# Side-chain substitutions in a minibinder against a ParB/Sulfiredoxin domain-containing protein

The target was a ParB/Sulfiredoxin domain-containing protein from Morganellaceae.

Target sequence: MSNFSYPSFEEINFELPSLLKPEHIVKLPLQHQKKPITIEVDGLLFLKNLGKGAFCIDPRRWHRIKTYIAQGNVTYPEGLNDEFGVSDGRHRTLLLMQLYKRRFVPVVVDEKQSKEFIAAAKRLKALKF

Starting minibinder: ETVPFDDDDDYEEVIFVDEGNGRLRVTTRYPPDSDGNSYIVILIITVNDDDSFRITYRSRKVN

Predicted structure:
């Protein structure tokens, strides 16, 4: 049996909130969002709509995104419009939860187009004040 | 509206185990890549009593 592993993310347990300064702000995938806002959501509930796919981690992407975050270059995960759930950013969601050592993570939605997301998050109590 | 997930169809097998005490273990097996290497990825998610959160990630090559 031979083992080859990517670096462990236990190193991310160091204090990284200072690397996520206010100016690390949202760089949306800018295709169609007109009025992006950031909200704090329960990361595990946010991921659950993807089923098994939420947790299928690409080792190379995981390492690359960890490096970006350590450099202060993070875009937040994106929420769906029509329901509470991930549009993009499952790796970022998990890494942000690890970095903040908290279940709640910042995600980006569109203030006008994501009203169903926000309403569903409230019903699930997945928003943090 | 549903947006496709980049890597959600690449794996051969995923095993979820709720280990209790706020601990979730996810083991994912991937098919060989272009170099012929197959990987197992182990993700452990732990929610502590104070709602703090820990994620442990490991990957290794399988032969």
């Amino acid at each position: 049996m031979s083992n080859f592993s990517y670096p462990s993310f236990e190193e991310i347990n160091f204090e990284l909130p200072s690397l996520l300064k206010p100016e690390h702000i949202v760089k949306l995938p800018l295709q169609h969002q007109k009025k992006p806002i950031t909200i704090e959501v329960d990361g595990l509930l946010f991921l659950k709509n993807l089923g098994k796919g939420a947790f299928c981690i690409d080792p190379r992407r995981w390492h690359r995104i960890k490096t970006y975050i350590a450099q202060g270059n993070v875009t937040y995960p994106e929420g769906l419009n029509d329901e509470f759930g991930v549009s993009d950013g499952r790796h970022r969601t998990l890494l942000l939860m690890q970095l903040y050592k908290r279940r709640f993570v910042p995600v980006v939605v569109d203030e006008k187009q994501s009203k169903e997301f926000i309403a569903a998050a409230k019903r699930l109590k997945a928003l943090k004040f | 509206e549903t947006v496709p997930f980049d890597d959600d169809d690449d794996y051969e097998e995923v095993i979820f185990v709720d280990e209790g005490n706020g601990r979730l273990r996810v083991t994912t097996r991937y098919p060989p890549d272009s170099d012929g290497n197959s990987y197992i990825v182990i993700l452990i998610i732990t929610v502590n009593d104070d709602d703090s959160f820990r994620i442990t990630y490991r990957s290794r090559k399988v032969n």

Nothing here was measured: every structure and every effect on binding is a computed prediction.

## Round 1: F5I and V14L

With F5I and V14L, predicted affinity fell relative to the starting design. Neither binder residue, Phe5 in a loop or Val14 on the first strand, had held a steady contact with the target. The variant could not be placed confidently on the target, and the original contacts did not explain why.

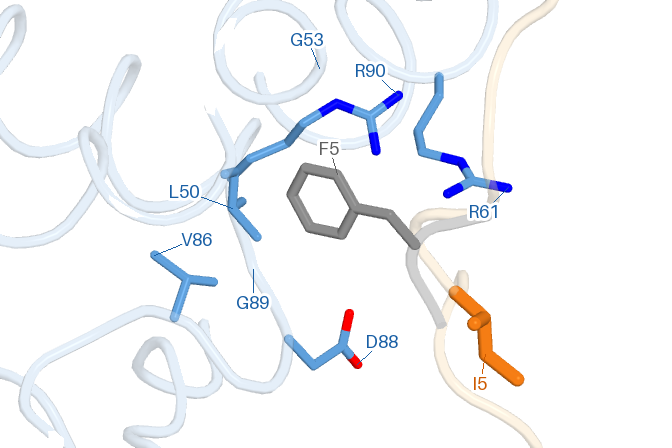
F5I overlaid on the earlier pose near target Gly53, Arg61 and Arg90, with the old side chain gray, the new one orange and target residues blue. Here and below, any dashes link polar atoms that lie close in one sampled model; the text counts only contacts that most of the models share.

## Round 2: D7K and I45Y

Given D7K and I45Y, the binder was predicted to bind less strongly. Its loop residue Asp7 had formed a salt bridge with target Arg61, while Ile45, on the third strand, had rested against target Leu44 and Phe55. No reliable pose emerged. Lysine may have turned attraction into repulsion, or tyrosine may have crowded a nonpolar patch.

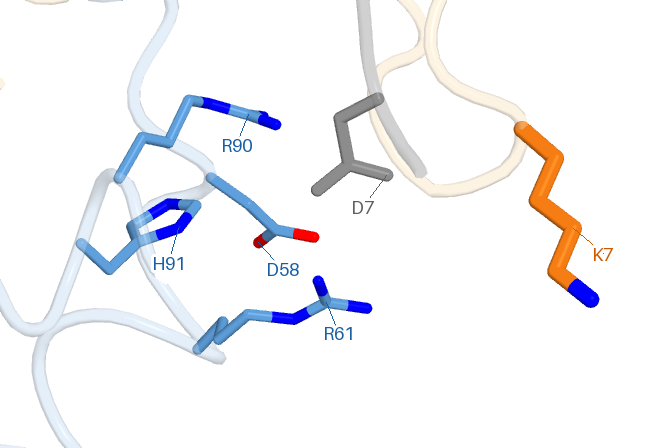
D7K overlaid on the earlier pose, with target Asp58, Arg61 and Arg90.

## Round 3: D8W and K61Q

The D8W and K61Q variant was expected to bind less tightly than the working design. Binder Asp8, in a loop, had only grazed target Arg90, and Lys61, on the fourth strand, had brushed target Ser2, Asn3 and Phe4. Such faint contacts said little about why the variant's placement was uncertain.

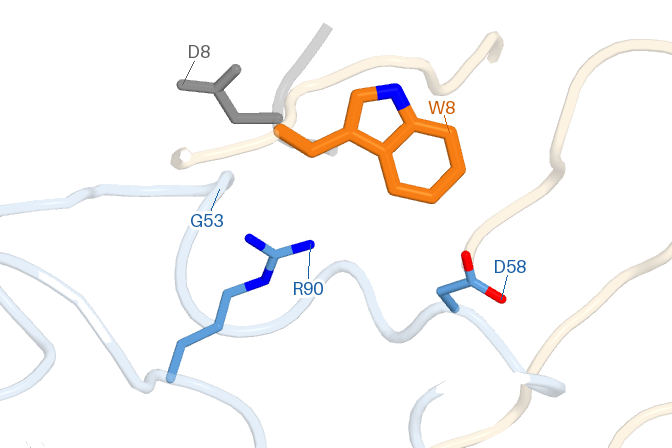
D8W overlaid on the earlier pose, with target Gly53, Asp58 and Arg90.

## Round 4: V26L and R54M

V26L with R54M appeared to impair predicted binding. Val26, on the binder's second strand, had leaned on target Phe55, whereas Arg54, on the fourth, had no lasting contact. The modelled complex was unreliable. Leucine is longer than valine and less inclined to form strands, so it may have fitted poorly.

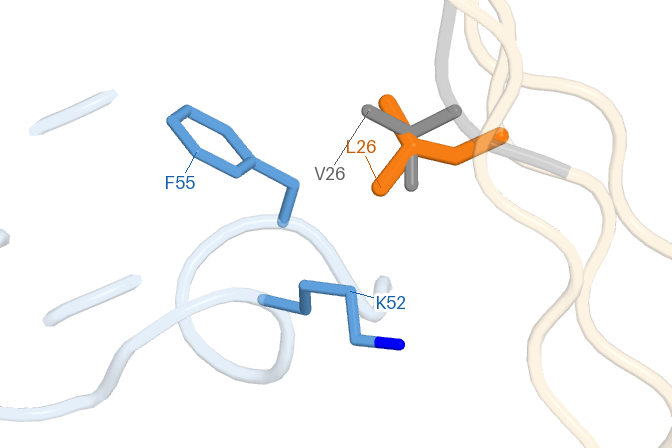
V26L beside target Lys52 and Phe55.

## Round 5: V14I and S59F

For V14I and S59F, computed affinity dropped below that of the working design. Binder Val14 had no steady partner, and Ser59, on the fourth strand, had only skimmed target Tyr6 and Pro59. The variant found no convincing pose. A phenyl ring may have been too large there, though the contacts gave no clear answer.

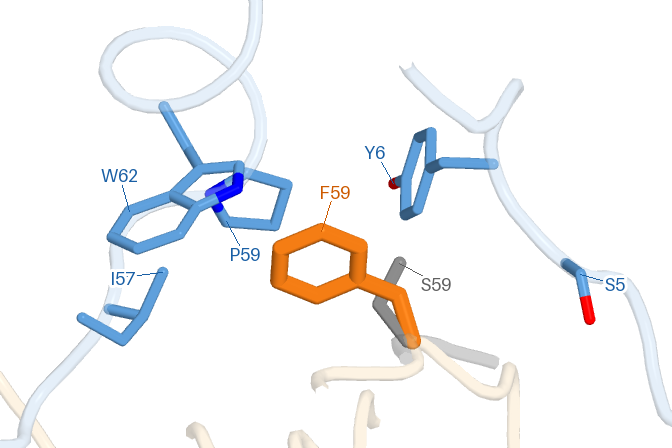
S59F beside target Tyr6, Pro59 and Trp62.

## Round 6: D7A and V26L

Edited by D7A and V26L, the binder was expected to hold the target less strongly. Alanine could not replace the salt bridge from binder Asp7 to target Arg61, and leucine again displaced the valine against target Phe55. With no trustworthy pose, either substitution remained a possible cause.

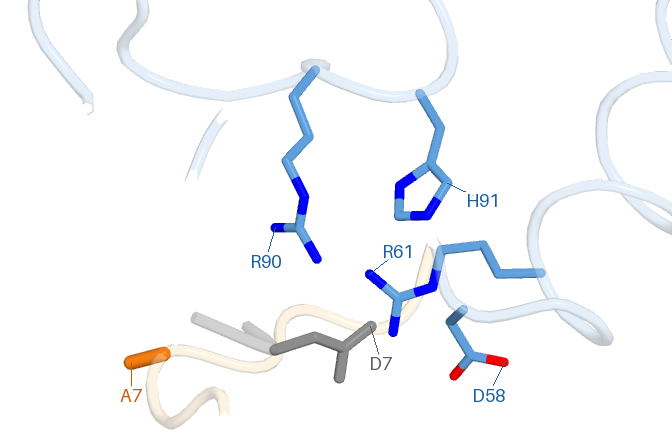
D7A overlaid on the earlier pose, with target Asp58, Arg61 and Arg90.

## Round 7: D7W and I55Q

The D7W and I55Q variant was predicted to bind less tightly. Ile55, on the binder's fourth strand, had nestled against target Met97 and Gln98, with a backbone hydrogen bond to the latter. Polar glutamine probably suited that spot less well, although the variant could not be positioned reliably. Lysine, alanine and tryptophan at binder position 7 had now all accompanied losses, suggesting that the negative charge near target Arg61 mattered, but none was tested alone.

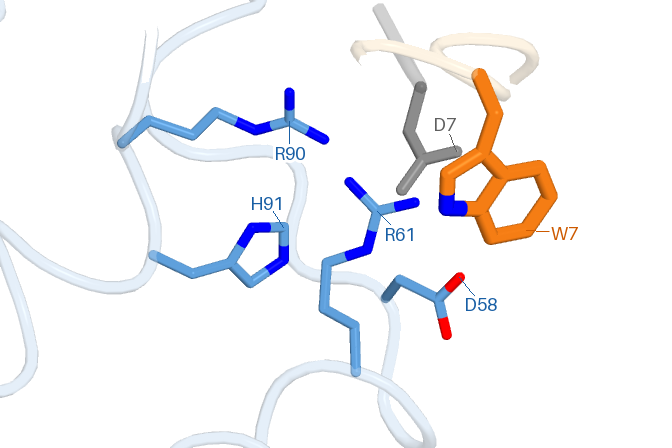
D7W overlaid on the earlier pose, with target Asp58, Arg61 and Arg90.

## Round 8: I42T and N63E

I42T with N63E appeared to weaken modelled binding. Neither Ile42, on the binder's third strand, nor its terminal Asn63 had touched the target consistently. The contacts therefore offered no reason for the loss or for the uncertain pose.

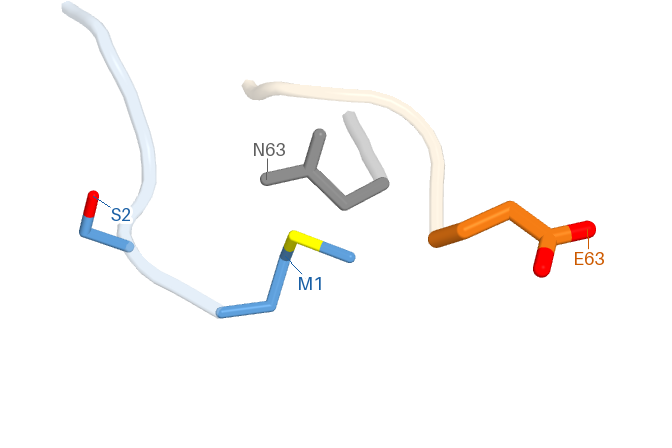
N63E beside target Met1 and Ser2.

## Round 9: V41F and L43Y

With V41F and L43Y, predicted affinity decreased. On the binder's third strand, Val41 had met target Pro59, and Leu43 had met target Phe55. No dependable complex was obtained. Two aromatic rings side by side may have been too bulky for surfaces that smaller aliphatic side chains had covered.

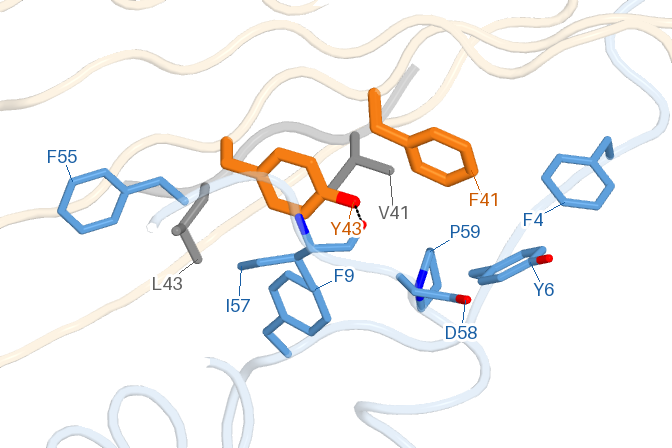
L43Y and V41F near target Phe55, Ile57 and Pro59.

## Round 10: F53S and S59P

Given F53S and S59P, the binder was predicted to bind much more strongly. Phe53, on its fourth strand, had lain against target Met97, Lys101, Arg102 and Arg103. Ser53 instead hydrogen-bonded to the backbone of target Met97 and Arg102, while its own backbone paired with that of target Lys101. A small hydroxyl side chain plausibly let the strand approach backbone groups that a phenyl ring could only cover. The binder's new Pro59 made no steady contact.

The pose also shifted. Binder Leu43 gained target Ile57, and binder Val47 gained target Leu44 and Arg103, while binder Val41 and Tyr57 both lost target Pro59. Proline could have contributed by reshaping the strand, so the credit belonged to the pair. Both substitutions entered the working design.

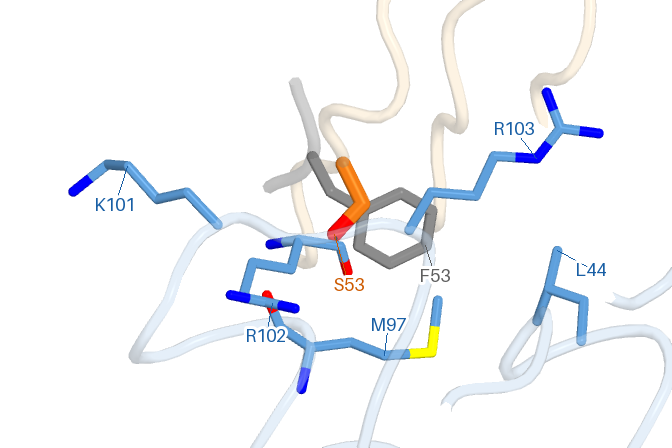
F53S beside target Met97, Lys101, Arg102 and Arg103.

## Round 11: S52A and Y57W

The S52A and Y57W variant was expected to bind far less tightly than the new working design. On the binder's fourth strand, Ser52 had only brushed target Lys101, Arg102 and Arg103, while Tyr57 had sat against target Ile57 and Trp62. The variant had no credible placement. The larger indole may have overfilled the tyrosine's space, though the lost serine hydroxyl could also have mattered.

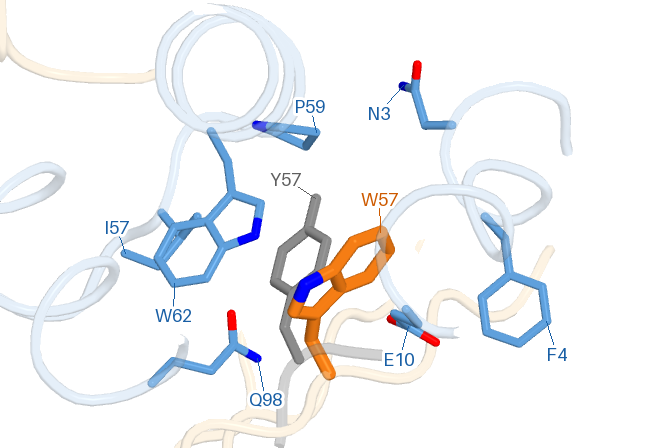
Y57W overlaid on the earlier pose, with target Ile57, Pro59 and Trp62.

## Round 12: V26E and I45Y

V26E with I45Y appeared to impair predicted binding severely. Binder Val26 and Ile45 had both contacted target Phe55, with Ile45 also reaching target Leu44. The pose became unreliable. Burying a carboxylate against an aromatic ring is costly, and tyrosine had now featured in two losses. Together with the V26L rounds, this suggested that the patch preferred compact, branched, nonpolar side chains.

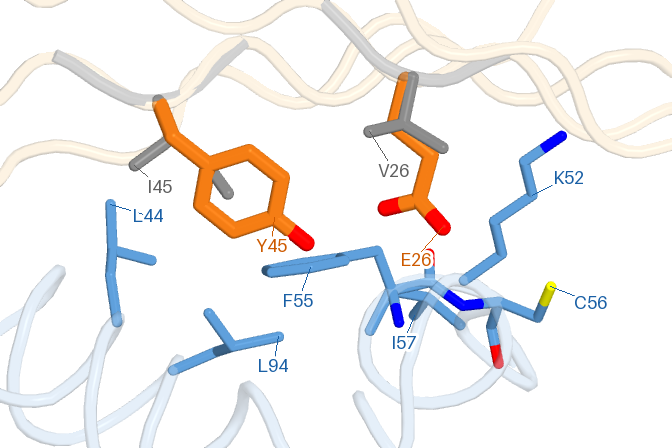
I45Y and V26E overlaid on the earlier pose, with target Leu44, Lys52 and Phe55.

## Round 13: D8S and Y30W

For D8S and Y30W, computed affinity rose sharply. Tyr30, on the binder's second strand, had hydrogen-bonded to the backbone of target Ile57. Trp30 kept such a bond and also spread across target Cys56, Ile57, Asp58 and Pro59, as an indole offers both a donor and a broad flat face.

Binder Asp8 had no steady contact in the working design, but Ser8 lay against target Asp58 and hydrogen-bonded to it. A neutral hydroxyl probably suited that acidic neighbour better than another carboxylate. Elsewhere, binder Pro32 gained a backbone hydrogen bond to target Ser2, and binder Val41 recovered target Pro59. Both substitutions were carried forward, their separate shares unknown.

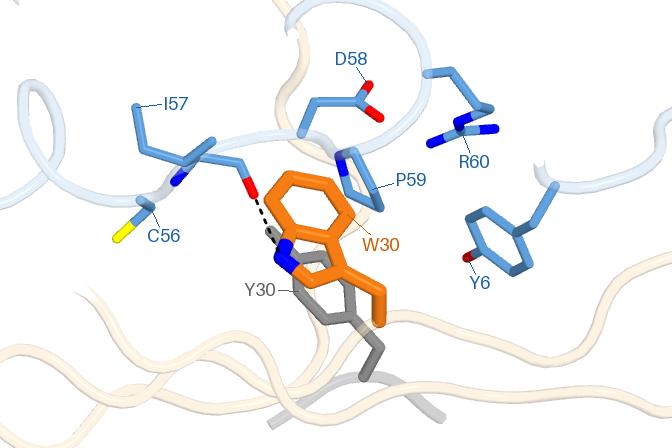
Y30W beside target Cys56, Ile57, Asp58 and Pro59.

## Round 14: W30Y and S53Y

Edited by W30Y and S53Y, the binder was expected to bind far less strongly, and it lost its well-defined pose. The first substitution removed the indole that had covered target Cys56 through Pro59. The second removed the serine that had bonded to the backbone of target Met97 and Arg102. Tyr30 had been compatible with earlier poses, so renewed bulk at binder position 53 was a plausible contributor.

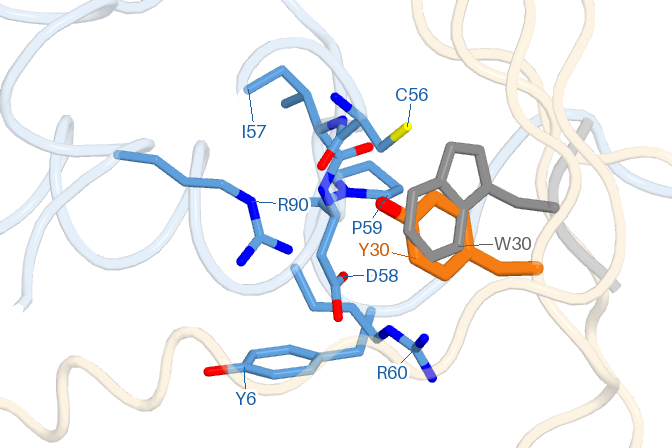
W30Y beside target Cys56, Ile57, Asp58 and Pro59.

## Round 15: F16W and I55N

The F16W and I55N variant was predicted to bind much less tightly. Phe16, on the binder's first strand, had rested on target Lys52 and Phe55, and binder Ile55 by now touched target Leu94 as well as Met97 and Gln98. No secure placement resulted. Asparagine may have left that largely nonpolar surface poorly covered, or tryptophan may have been oversized.

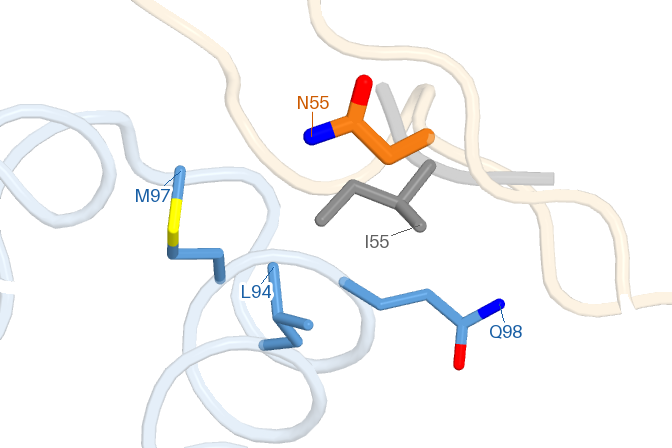
I55N overlaid on the earlier pose, with target Leu94, Met97 and Gln98.

## Round 16: Y39M and I55Q

Y39M with I55Q appeared to cut predicted binding steeply, leaving the pose unresolved. Tyr39, on the binder's third strand, had lain against target Tyr6 and Phe9, an aromatic pairing that methionine could not fully mimic. Glutamine again replaced the isoleucine beside target Leu94 and Met97. Every polar replacement at binder position 55 had accompanied a loss, consistent with a need for hydrophobic contact.

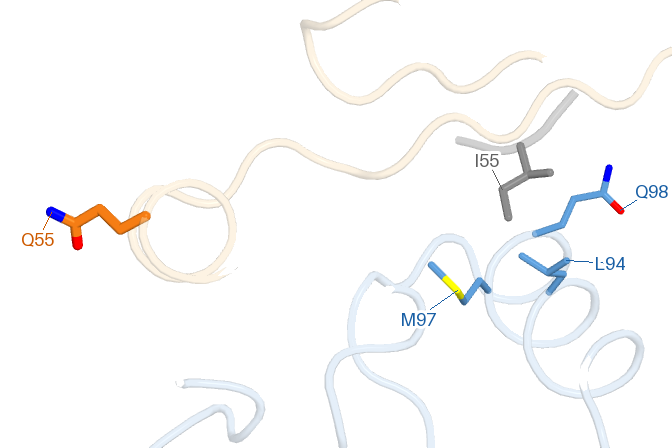
I55Q overlaid on the earlier pose, with target Leu94, Met97 and Gln98.

## The final design

The best design came from round 13 and carried D8S, Y30W, F53S and S59P. It had a confidently modelled interface and was predicted to bind far better than the start.

Final sequence: ETVPFDDSDDYEEVIFVDEGNGRLRVTTRWPPDSDGNSYIVILIITVNDDDSSRITYRPRKVN

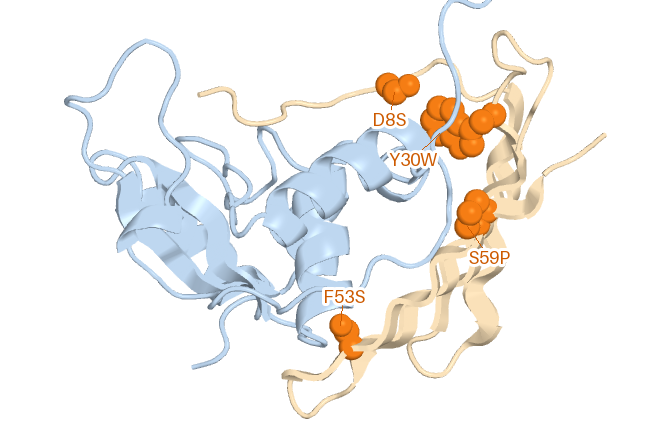
The final complex, with the target pale blue, the binder pale orange and the side chains that differ from the start as orange spheres.

## What the predictions favored on this target

The predictions favored nonpolar strand residues over the target's hydrophobic surfaces. Binder Phe16, Leu24, Val26, Leu43 and Ile45 gathered around target Phe55, and binder Ile55 covered target Leu94 and Met97. Aromatic rings suited particular spots: binder Trp30 along target Cys56 through Pro59, Tyr39 against target Tyr6 and Phe9, and Tyr57 against target Ile57 and Trp62.

Small hydroxyl side chains were favored at binder position 53, facing the target backbone at Met97 and Arg102, and at position 8, facing target Asp58. Binder Pro59, kept alongside Ser53, ended up against target Phe9. Acidic binder residues met basic target ones: Asp10 with Arg60, Asp49 with Arg103, and Asp51 with Lys128. Binder Asp7 had paired with target Arg61 initially, but that bridge was absent from the final interface.

The predictions argued against extra bulk or charge around target Phe55, polar side chains at binder position 55, and aromatic rings at position 53. Since every round changed two residues, each preference remained an inference from paired results.